Mutating a nanobody against a DIP1984 family protein

The site on this DIP1984 family protein from Gammaproteobacteria posed a mixed chemical problem. Its helices presented leucine, valine and phenylalanine beside polar asparagines, while the adjoining loop combined hydrophobic side chains with aspartates. A binder had to cover the greasy surfaces without leaving the polar groups short of partners.

Target sequence: MKLPEALLLRSDQQKKIISLKQRINANVLVQDGDQPSEDPNELLKQVFSLIQEFQKLSYAIHETNALTKLNDGRSLLALLTLRDEFVEQHKTLTAAISNTSRESCLLYTS

Starting nanobody: QVQLVESGGGLVQAGGSLRLSCAASESISSLAAVGWFRQAPGPEREFVATILILLGMTYYRNSVKGRFTISRDNAKNTVYLQMNNMKPEDTAVYYCAAQEELRYLRERYYDYWGQGTQVTVSS

Predicted structure:
Amino acid sequence: MKLPEALLLRSDQQKKIISLKQRINANVLVQDGDQPSEDPNELLKQVFSLIQEFQKLSYAIHETNALTKLNDGRSLLALLTLRDEFVEQHKTLTAAISNTSRESCLLYTS
Amino acid sequence: QVQLVESGGGLVQAGGSLRLSCAASESISSLAAVGWFRQAPGPEREFVATILILLGMTYYRNSVKGRFTISRDNAKNTVYLQMNNMKPEDTAVYYCAAQEELRYLRERYYDYWGQGTQVTVSS
Repeated sequence: MKLPEALLLRSDQQKKIISLKQRINANVLVQDGDQPSEDPNELLKQVFSLIQEFQKLSYAIHETNALTKLNDGRSLLALLTLRDEFVEQHKTLTAAISNTSRESCLLYTS
Repeated sequence: QVQLVESGGGLVQAGGSLRLSCAASESISSLAAVGWFRQAPGPEREFVATILILLGMTYYRNSVKGRFTISRDNAKNTVYLQMNNMKPEDTAVYYCAAQEELRYLRERYYDYWGQGTQVTVSS
């Protein structure tokens, strides 16, 4: 996947996450004893899965930007700076060569 | 079977603050929602606040918005209710409650309940 395509996909995922959260709100605050029009527990599962994909994509975008700078002759220091930004959240350093980048994009609380 | 234990209740002067804690006997990550209800003289337990454990989304009774904040600490299996600018009408027994799966945020849809903690706001 090319970087511009990844940026568009991330933007689309972010819009979907916002929409899913609004649908959860509408379906847990149902009035008058009526059933929700959508199952809020299923919506919760969907948005959590999508947030995990958003985090993986965001990490891959950031990692691609860092590697592009290295391929342009920039120092390893740029990669280490990027690593330090992510270590605060999940403490892993693995290049884009393997699947371990998935583990580097972990949870928000809100 | 999850057990919920409230703490932090007591007496506070109007305008003061209290923080309630709700400790769970097992990981709160297995629960969809944890929240607070209160019962004062009157019809029934009223909804106060709920937090969705997975996403951190929060919901408040209108009369407490801006004064109360619900939060969670998954590592401690604890949910907190920070109550600021308290008023005499906040006087009640506060109950922690949880949903195993996400449903309506109404009393009858909460699966687990604590024993309650008294909060009294003096004028």

All structures and binding changes described here came from computation, and none was measured at the bench. Numbering runs sequentially along each chain and follows no antibody scheme. Each step was made on the best design so far, called the template.

Step 1. The predicted verdict on Y to H at position 59, in CDR2, was reduced binding. The tyrosine had hydrogen-bonded to target N25 and rested against N25, V28 and L29. Histidine kept only L29, and the binder shifted, losing contacts from its L55, E101 and Y104. The shorter ring probably could not reach the polar and hydrophobic partners together.

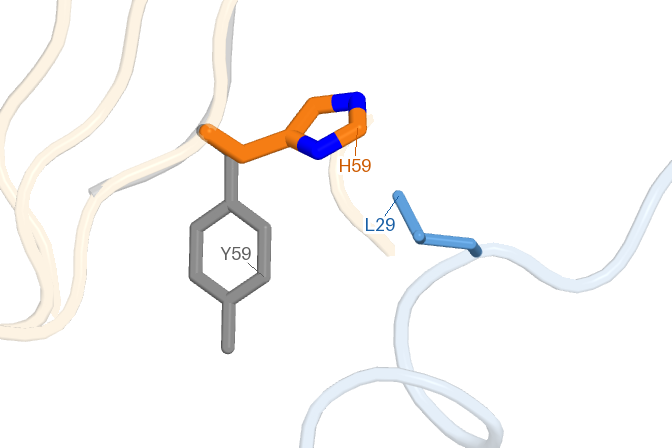
Y to H at position 59 near target L29, with the old binder laid onto the new pose, the old side chain gray, the new one orange and target residues blue. These views use one predicted model apiece and draw its polar contacts as dashes; a bond that most other predictions lack is treated as absent in the text.

Step 2. Once L to S at position 55 and M to Q at position 57 were made in CDR2, the binder was predicted to grip far more loosely than the template. L55 had covered target L44, V47 and F48, and M57 had lain against target K21. No reliable pose emerged. Losing hydrophobic cover was a plausible cause, though the two mutations could not be separated.

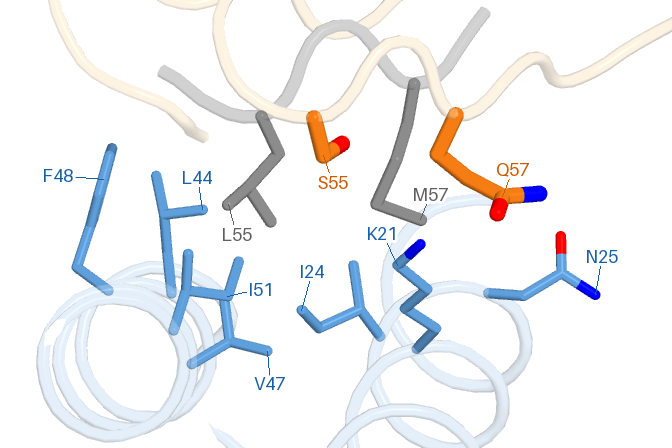
L to S at position 55 and M to Q at position 57, with target K21, L44, V47 and F48.

Step 3. The computed affinity conferred by M to I at position 57 and L to M at position 105, in CDR3, fell far below the template's. L105 had touched target V28 and shared a backbone hydrogen bond with it, while M57 had met target K21. Both replacements were hydrophobic, yet the binder could not be placed with confidence, suggesting that shape mattered at one or both positions.

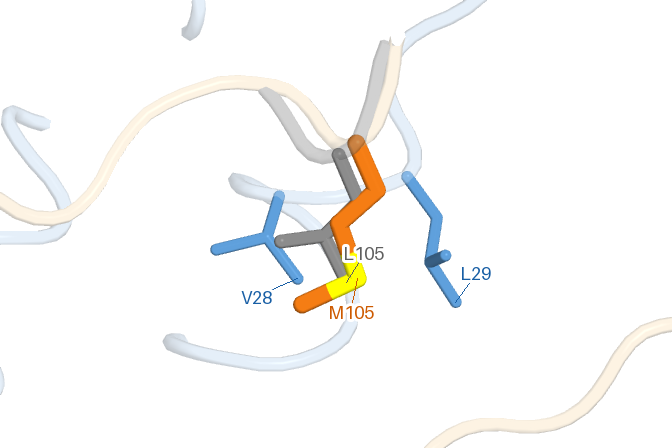
L to M at position 105, laid onto the earlier pose beside target V28 and L29.

Step 4. For L to M at position 102, in CDR3, the verdict was sharply reduced predicted binding. Leucine had nestled among target V28, P40, N41 and L44, with its backbone hydrogen-bonded to N41. The variant had no dependable pose. A flexible, unbranched chain may have filled that space less well than leucine's forked tip.

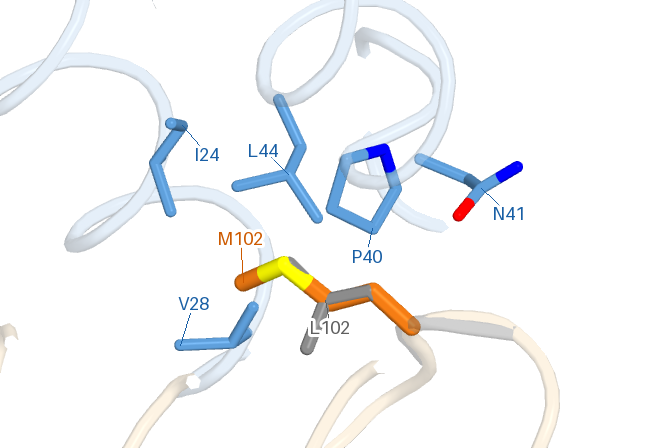
L to M at position 102, laid onto the earlier pose among target V28, P40, N41 and L44.

Step 5. With M to D at position 57 and L to Y at position 105, the modelled grip was far looser than the template's. A carboxylate might have been expected to suit target K21, the methionine's partner, but it arrived together with a bulky ring at the position facing target V28. The pose was too uncertain to show what either did.

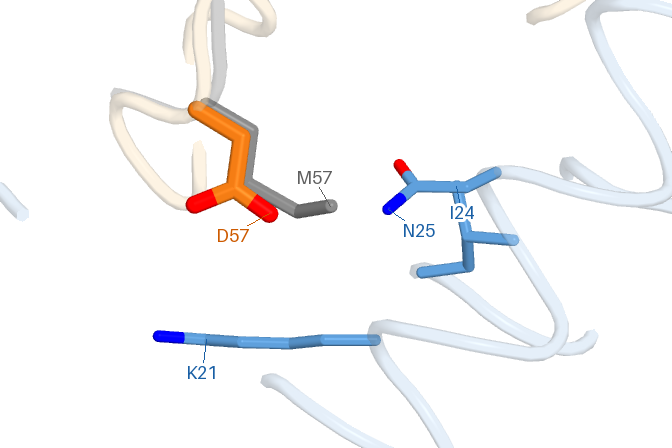
M to D at position 57, laid onto the earlier pose near target K21, I24 and N25.

Step 6. The predicted affinity with Y to F at position 104, in CDR3, roughly equalled that of the template, which was kept. Tyrosine had touched target V30 and P36 and hydrogen-bonded to the D34 backbone. Phenylalanine lost that bond but added packing against target N27, V28, D34 and Q35, while binder R106 reached target D32. The extra packing may have offset the missing hydroxyl.

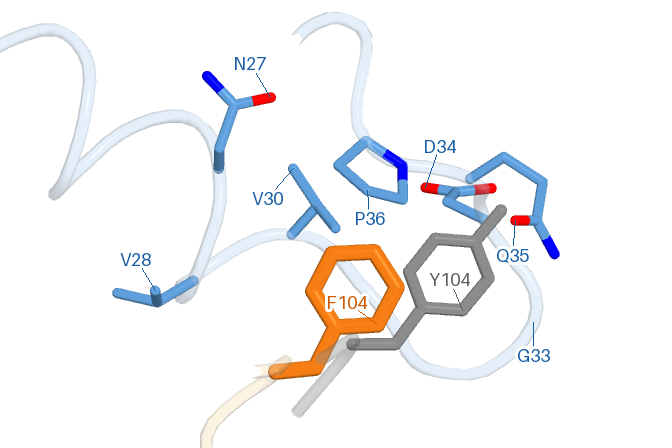
Y to F at position 104, with target N27, V28, V30, D34, Q35 and P36.

Step 7. The computed verdict on G to N at position 56, in CDR2, plus L to V at position 105 was reduced binding. Neither residue at 56 made a lasting target contact. V105 kept the backbone bond to target V28 but moved its packing to L29, and binder R106 picked up target Q31 and D32. Either the lost V28 packing or the loss of glycine's backbone freedom could have been responsible.

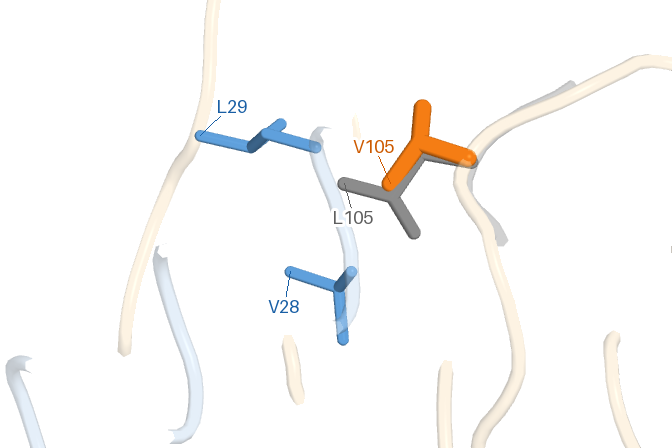
L to V at position 105 beside target V28 and L29.

Step 8. After L to R at both positions 54 and 55, in CDR2, the binder was expected to hold far more loosely than the template. Between them, the leucines had covered target L44, V47 and F48. The arginines gave no credible pose, probably because this greasy helix face offered little to compensate for burying charge.

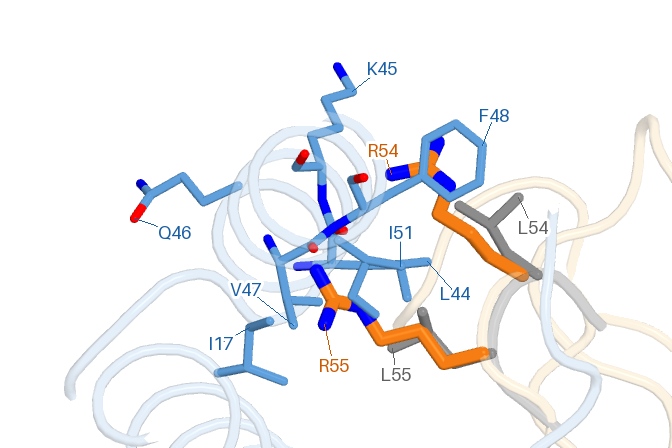
L to R at positions 54 and 55, laid onto the earlier pose near target L44, V47, F48 and I51.

Step 9. The modelled affinity conferred by L to N at position 102 trailed the template's by a wide margin. Leucine's contacts with target V28, P40, N41 and L44 gave way to an unresolved pose. Asparagine branches at the same point as leucine, so its polarity was the likely problem in this largely nonpolar pocket.

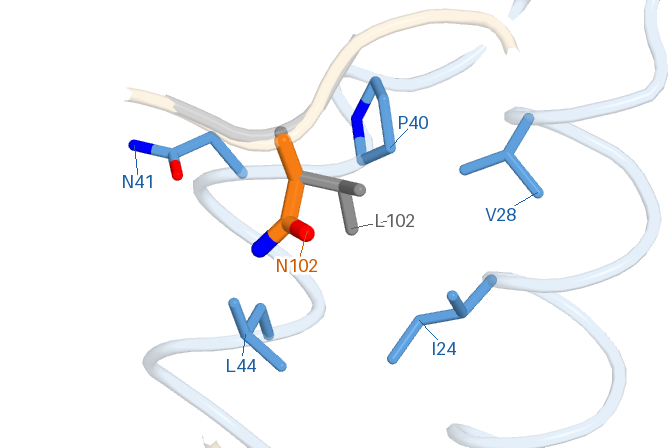
L to N at position 102, laid onto the earlier pose among target V28, P40, N41 and L44.

Step 10. On L to Y at position 105 alone, the verdict was greatly reduced predicted binding. No trustworthy pose remained, perhaps because the ring could not fit against target V28 while preserving the backbone bond. This mutation was enough to produce a drop like that in step 5, leaving the effect of aspartate at binder position 57 unknown.

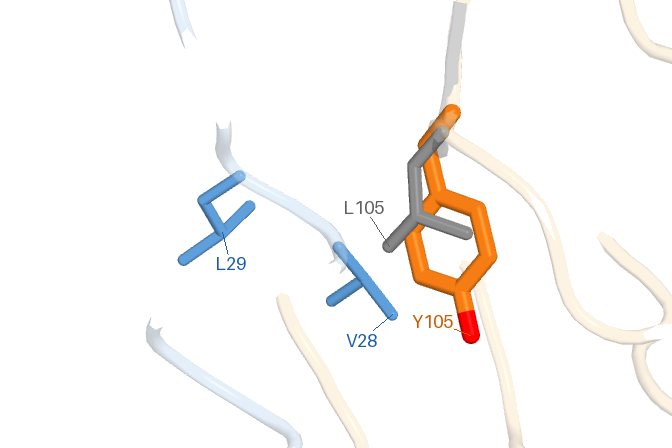
L to Y at position 105, laid onto the earlier pose beside target V28 and L29.

Step 11. Once L to I at position 52 in CDR2 and R to S at position 106 in CDR3 were made, the predicted grip was tighter than the template's. L52 had only grazed target I24, whereas I52 leaned on target L44. R106 had lacked a steady partner, whereas S106 hydrogen-bonded to target D32. Either the hydrophobic or the polar gain could have helped, and both mutations entered the template.

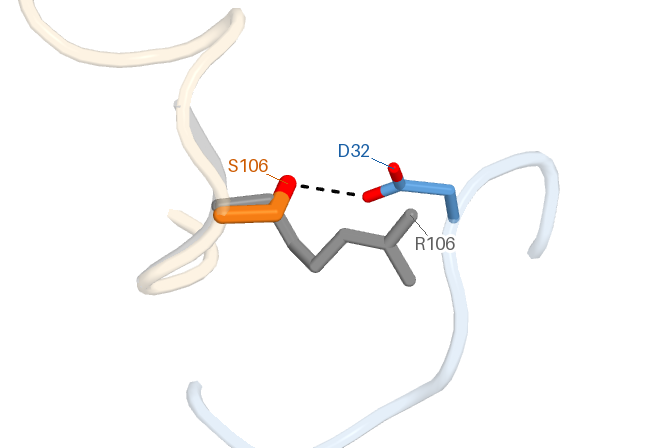
R to S at position 106 near target D32, with the old binder laid onto the new pose.

Step 12. The computed affinity conferred by L to I at position 55 exceeded the template's. Leucine had by then been touching target L44 and V47, and isoleucine reached F48 and I51 as well. The pose moved, bringing binder L54 onto target L44 and breaking the bond from binder Y104 to the target D34 backbone. Branching closer to the backbone apparently suited this helix face, and the mutation was carried forward.

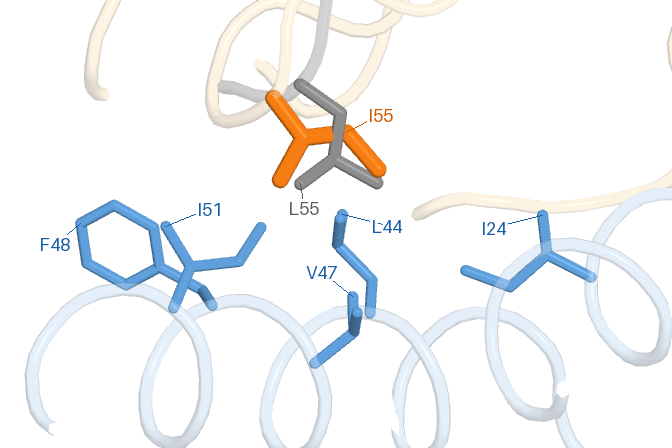
L to I at position 55, with target L44, V47, F48 and I51.

Step 13. The predicted verdict on Y to I at position 104 was improved binding. Tyrosine had spread across target N27, V28, V30, Q31, Q35 and P36 and bonded to the D32 backbone. Isoleucine kept just the hydrophobic V28, V30 and P36. As the binder resettled, its S106 packed against target D32 and its R108 formed a salt bridge there, though its L54 left target L44. The smaller residue may have let its neighbours approach the aspartate. This became the template.

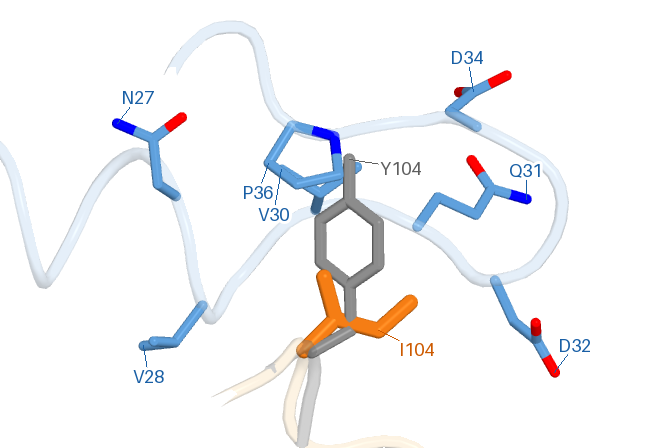
Y to I at position 104 near target V28, V30, D32 and P36, with the old binder laid onto the new pose.

Step 14. With L to I at position 102, the binder was modelled to grip more loosely than the template. Isoleucine retained target P40 and L44 but lost the packing on V28 and N41, along with the backbone-to-backbone part of the hydrogen bonding to N41. New contacts from binder L54 to target L44 and binder M57 to target I24 apparently did not compensate. This pocket seemed to prefer a branch farther from the backbone.

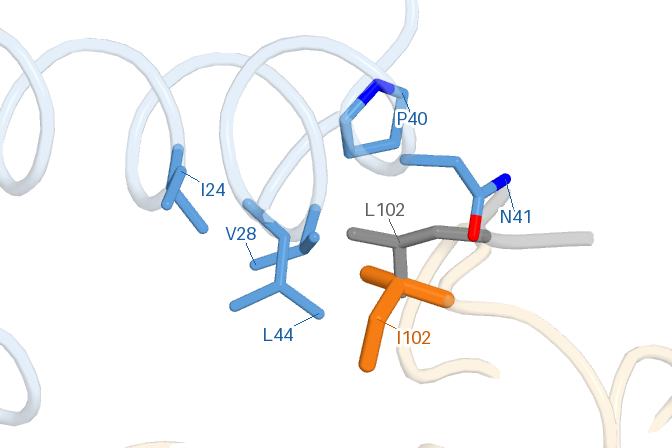
L to I at position 102 among target V28, P40, N41 and L44.

Step 15. The expected affinity with I to V at position 104 about matched the template's, so isoleucine stayed. Valine held target V30 and P36 but not V28. In the shifted pose, binder R108 also lost its packing against target D32. A smaller branched side chain appeared sufficient here.

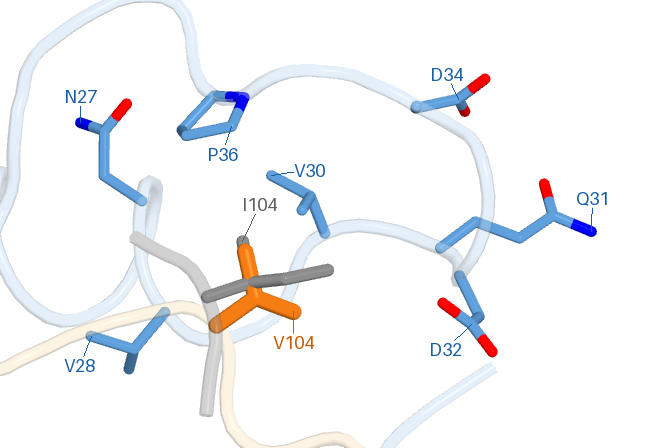
I to V at position 104, with target V28, V30, D32 and P36.

Step 16. For I to G at position 104, the computed verdict was reduced binding. Glycine gave up target V30 and P36 and merely brushed V28. Binder L105 lost both its backbone bond and its packing with target V28, and binder S106 lost its packing on target D32. A side chain at 104 therefore seemed to brace the neighbouring stretch of CDR3.

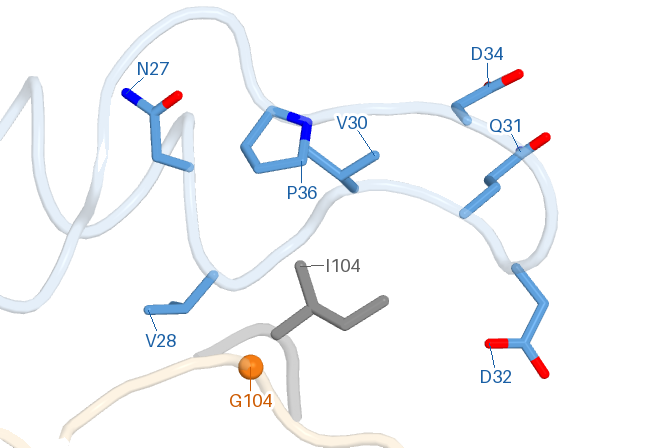
I to G at position 104, with target V28, V30, D32 and P36.

Step 17. Once T to E at position 58 in CDR2 and S to G at position 106 were made, the predicted grip was about as tight as before. Threonine had scarcely reached target S104, while glutamate formed a salt bridge with target R102. Glycine gave up serine's contact with target D32. The changes may have cancelled, or neither may have mattered much, and the template stayed as it was.

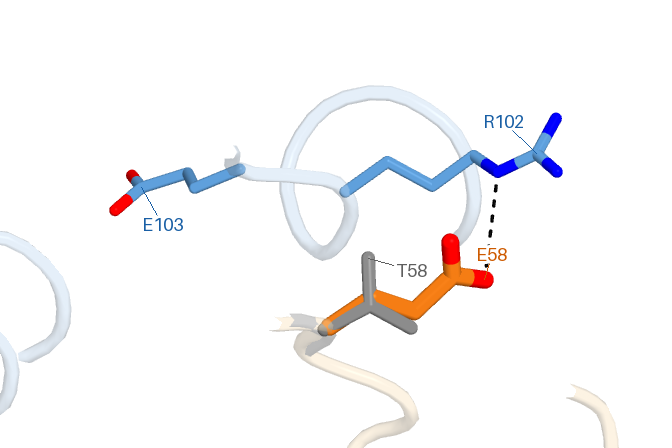
T to E at position 58 near target R102 and E103, with the old binder laid onto the new pose.

Step 18. The modelled affinity conferred by I to L at position 104 and R to I at position 108, both in CDR3, trailed the template's. Leucine still met target V28, V30 and P36, but I108 had no steady partner in place of the salt bridge to target D32. The pose shifted, and binder S106 stopped packing against that aspartate. The lost charge pair looked the likelier cause, although it was not tested alone.

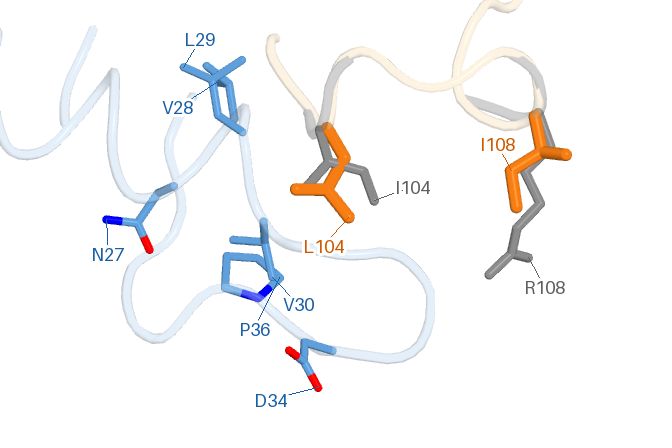
I to L at position 104 and R to I at position 108, with target V28, V30 and P36 and the old binder laid onto the new pose.

Step 19. The predicted verdict on L to Y at position 102 was severely reduced binding. Where leucine had fitted among target V28, P40, N41 and L44, tyrosine yielded no convincing pose. The ring was probably too large to fit while the backbone stayed bonded to N41.

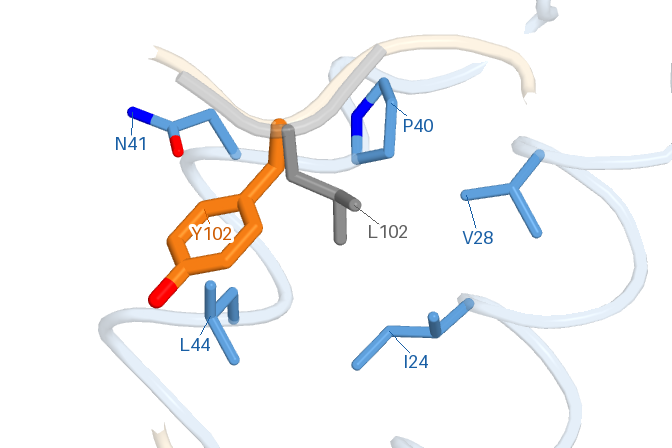
L to Y at position 102, laid onto the earlier pose among target V28, P40, N41 and L44.

The best design overall was the template from step 13, carrying L to I at positions 52 and 55, Y to I at position 104 and R to S at position 106. Its interface was modelled with confidence, and its predicted binding was far better than the starting nanobody's.

Final sequence: QVQLVESGGGLVQAGGSLRLSCAASESISSLAAVGWFRQAPGPEREFVATIIILIGMTYYRNSVKGRFTISRDNAKNTVYLQMNNMKPEDTAVYYCAAQEELRILSERYYDYWGQGTQVTVSS

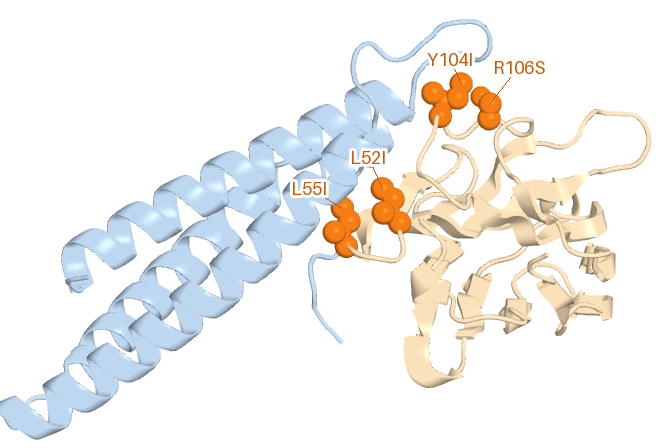
The whole final complex, with the target pale blue, the binder pale orange and the side chains that differ from the start as orange spheres.

In CDR2, the predictions favored hydrophobic cover for target L44, V47, F48 and I51, supplied by binder I52, L54 and I55, with isoleucine preferred over leucine at 55. Beside these, binder M57 lay against target K21, and tyrosine at 59 outperformed histidine, combining a hydrogen bond to target N25 with nearby packing.

In CDR3, they favored leucine at 102 over every replacement tried, with its backbone bonded to target N41, and leucine at 105 against target V28. Position 104 did best with a compact branched residue, isoleucine or valine. Serine at 106 and arginine at 108 provided partners for target D32, though neither was varied alone. The predictions argued against polar or charged replacements on the hydrophobic helix face, a change of shape or polarity at 102, a bulky ring at 105, and removing the side chain at 104.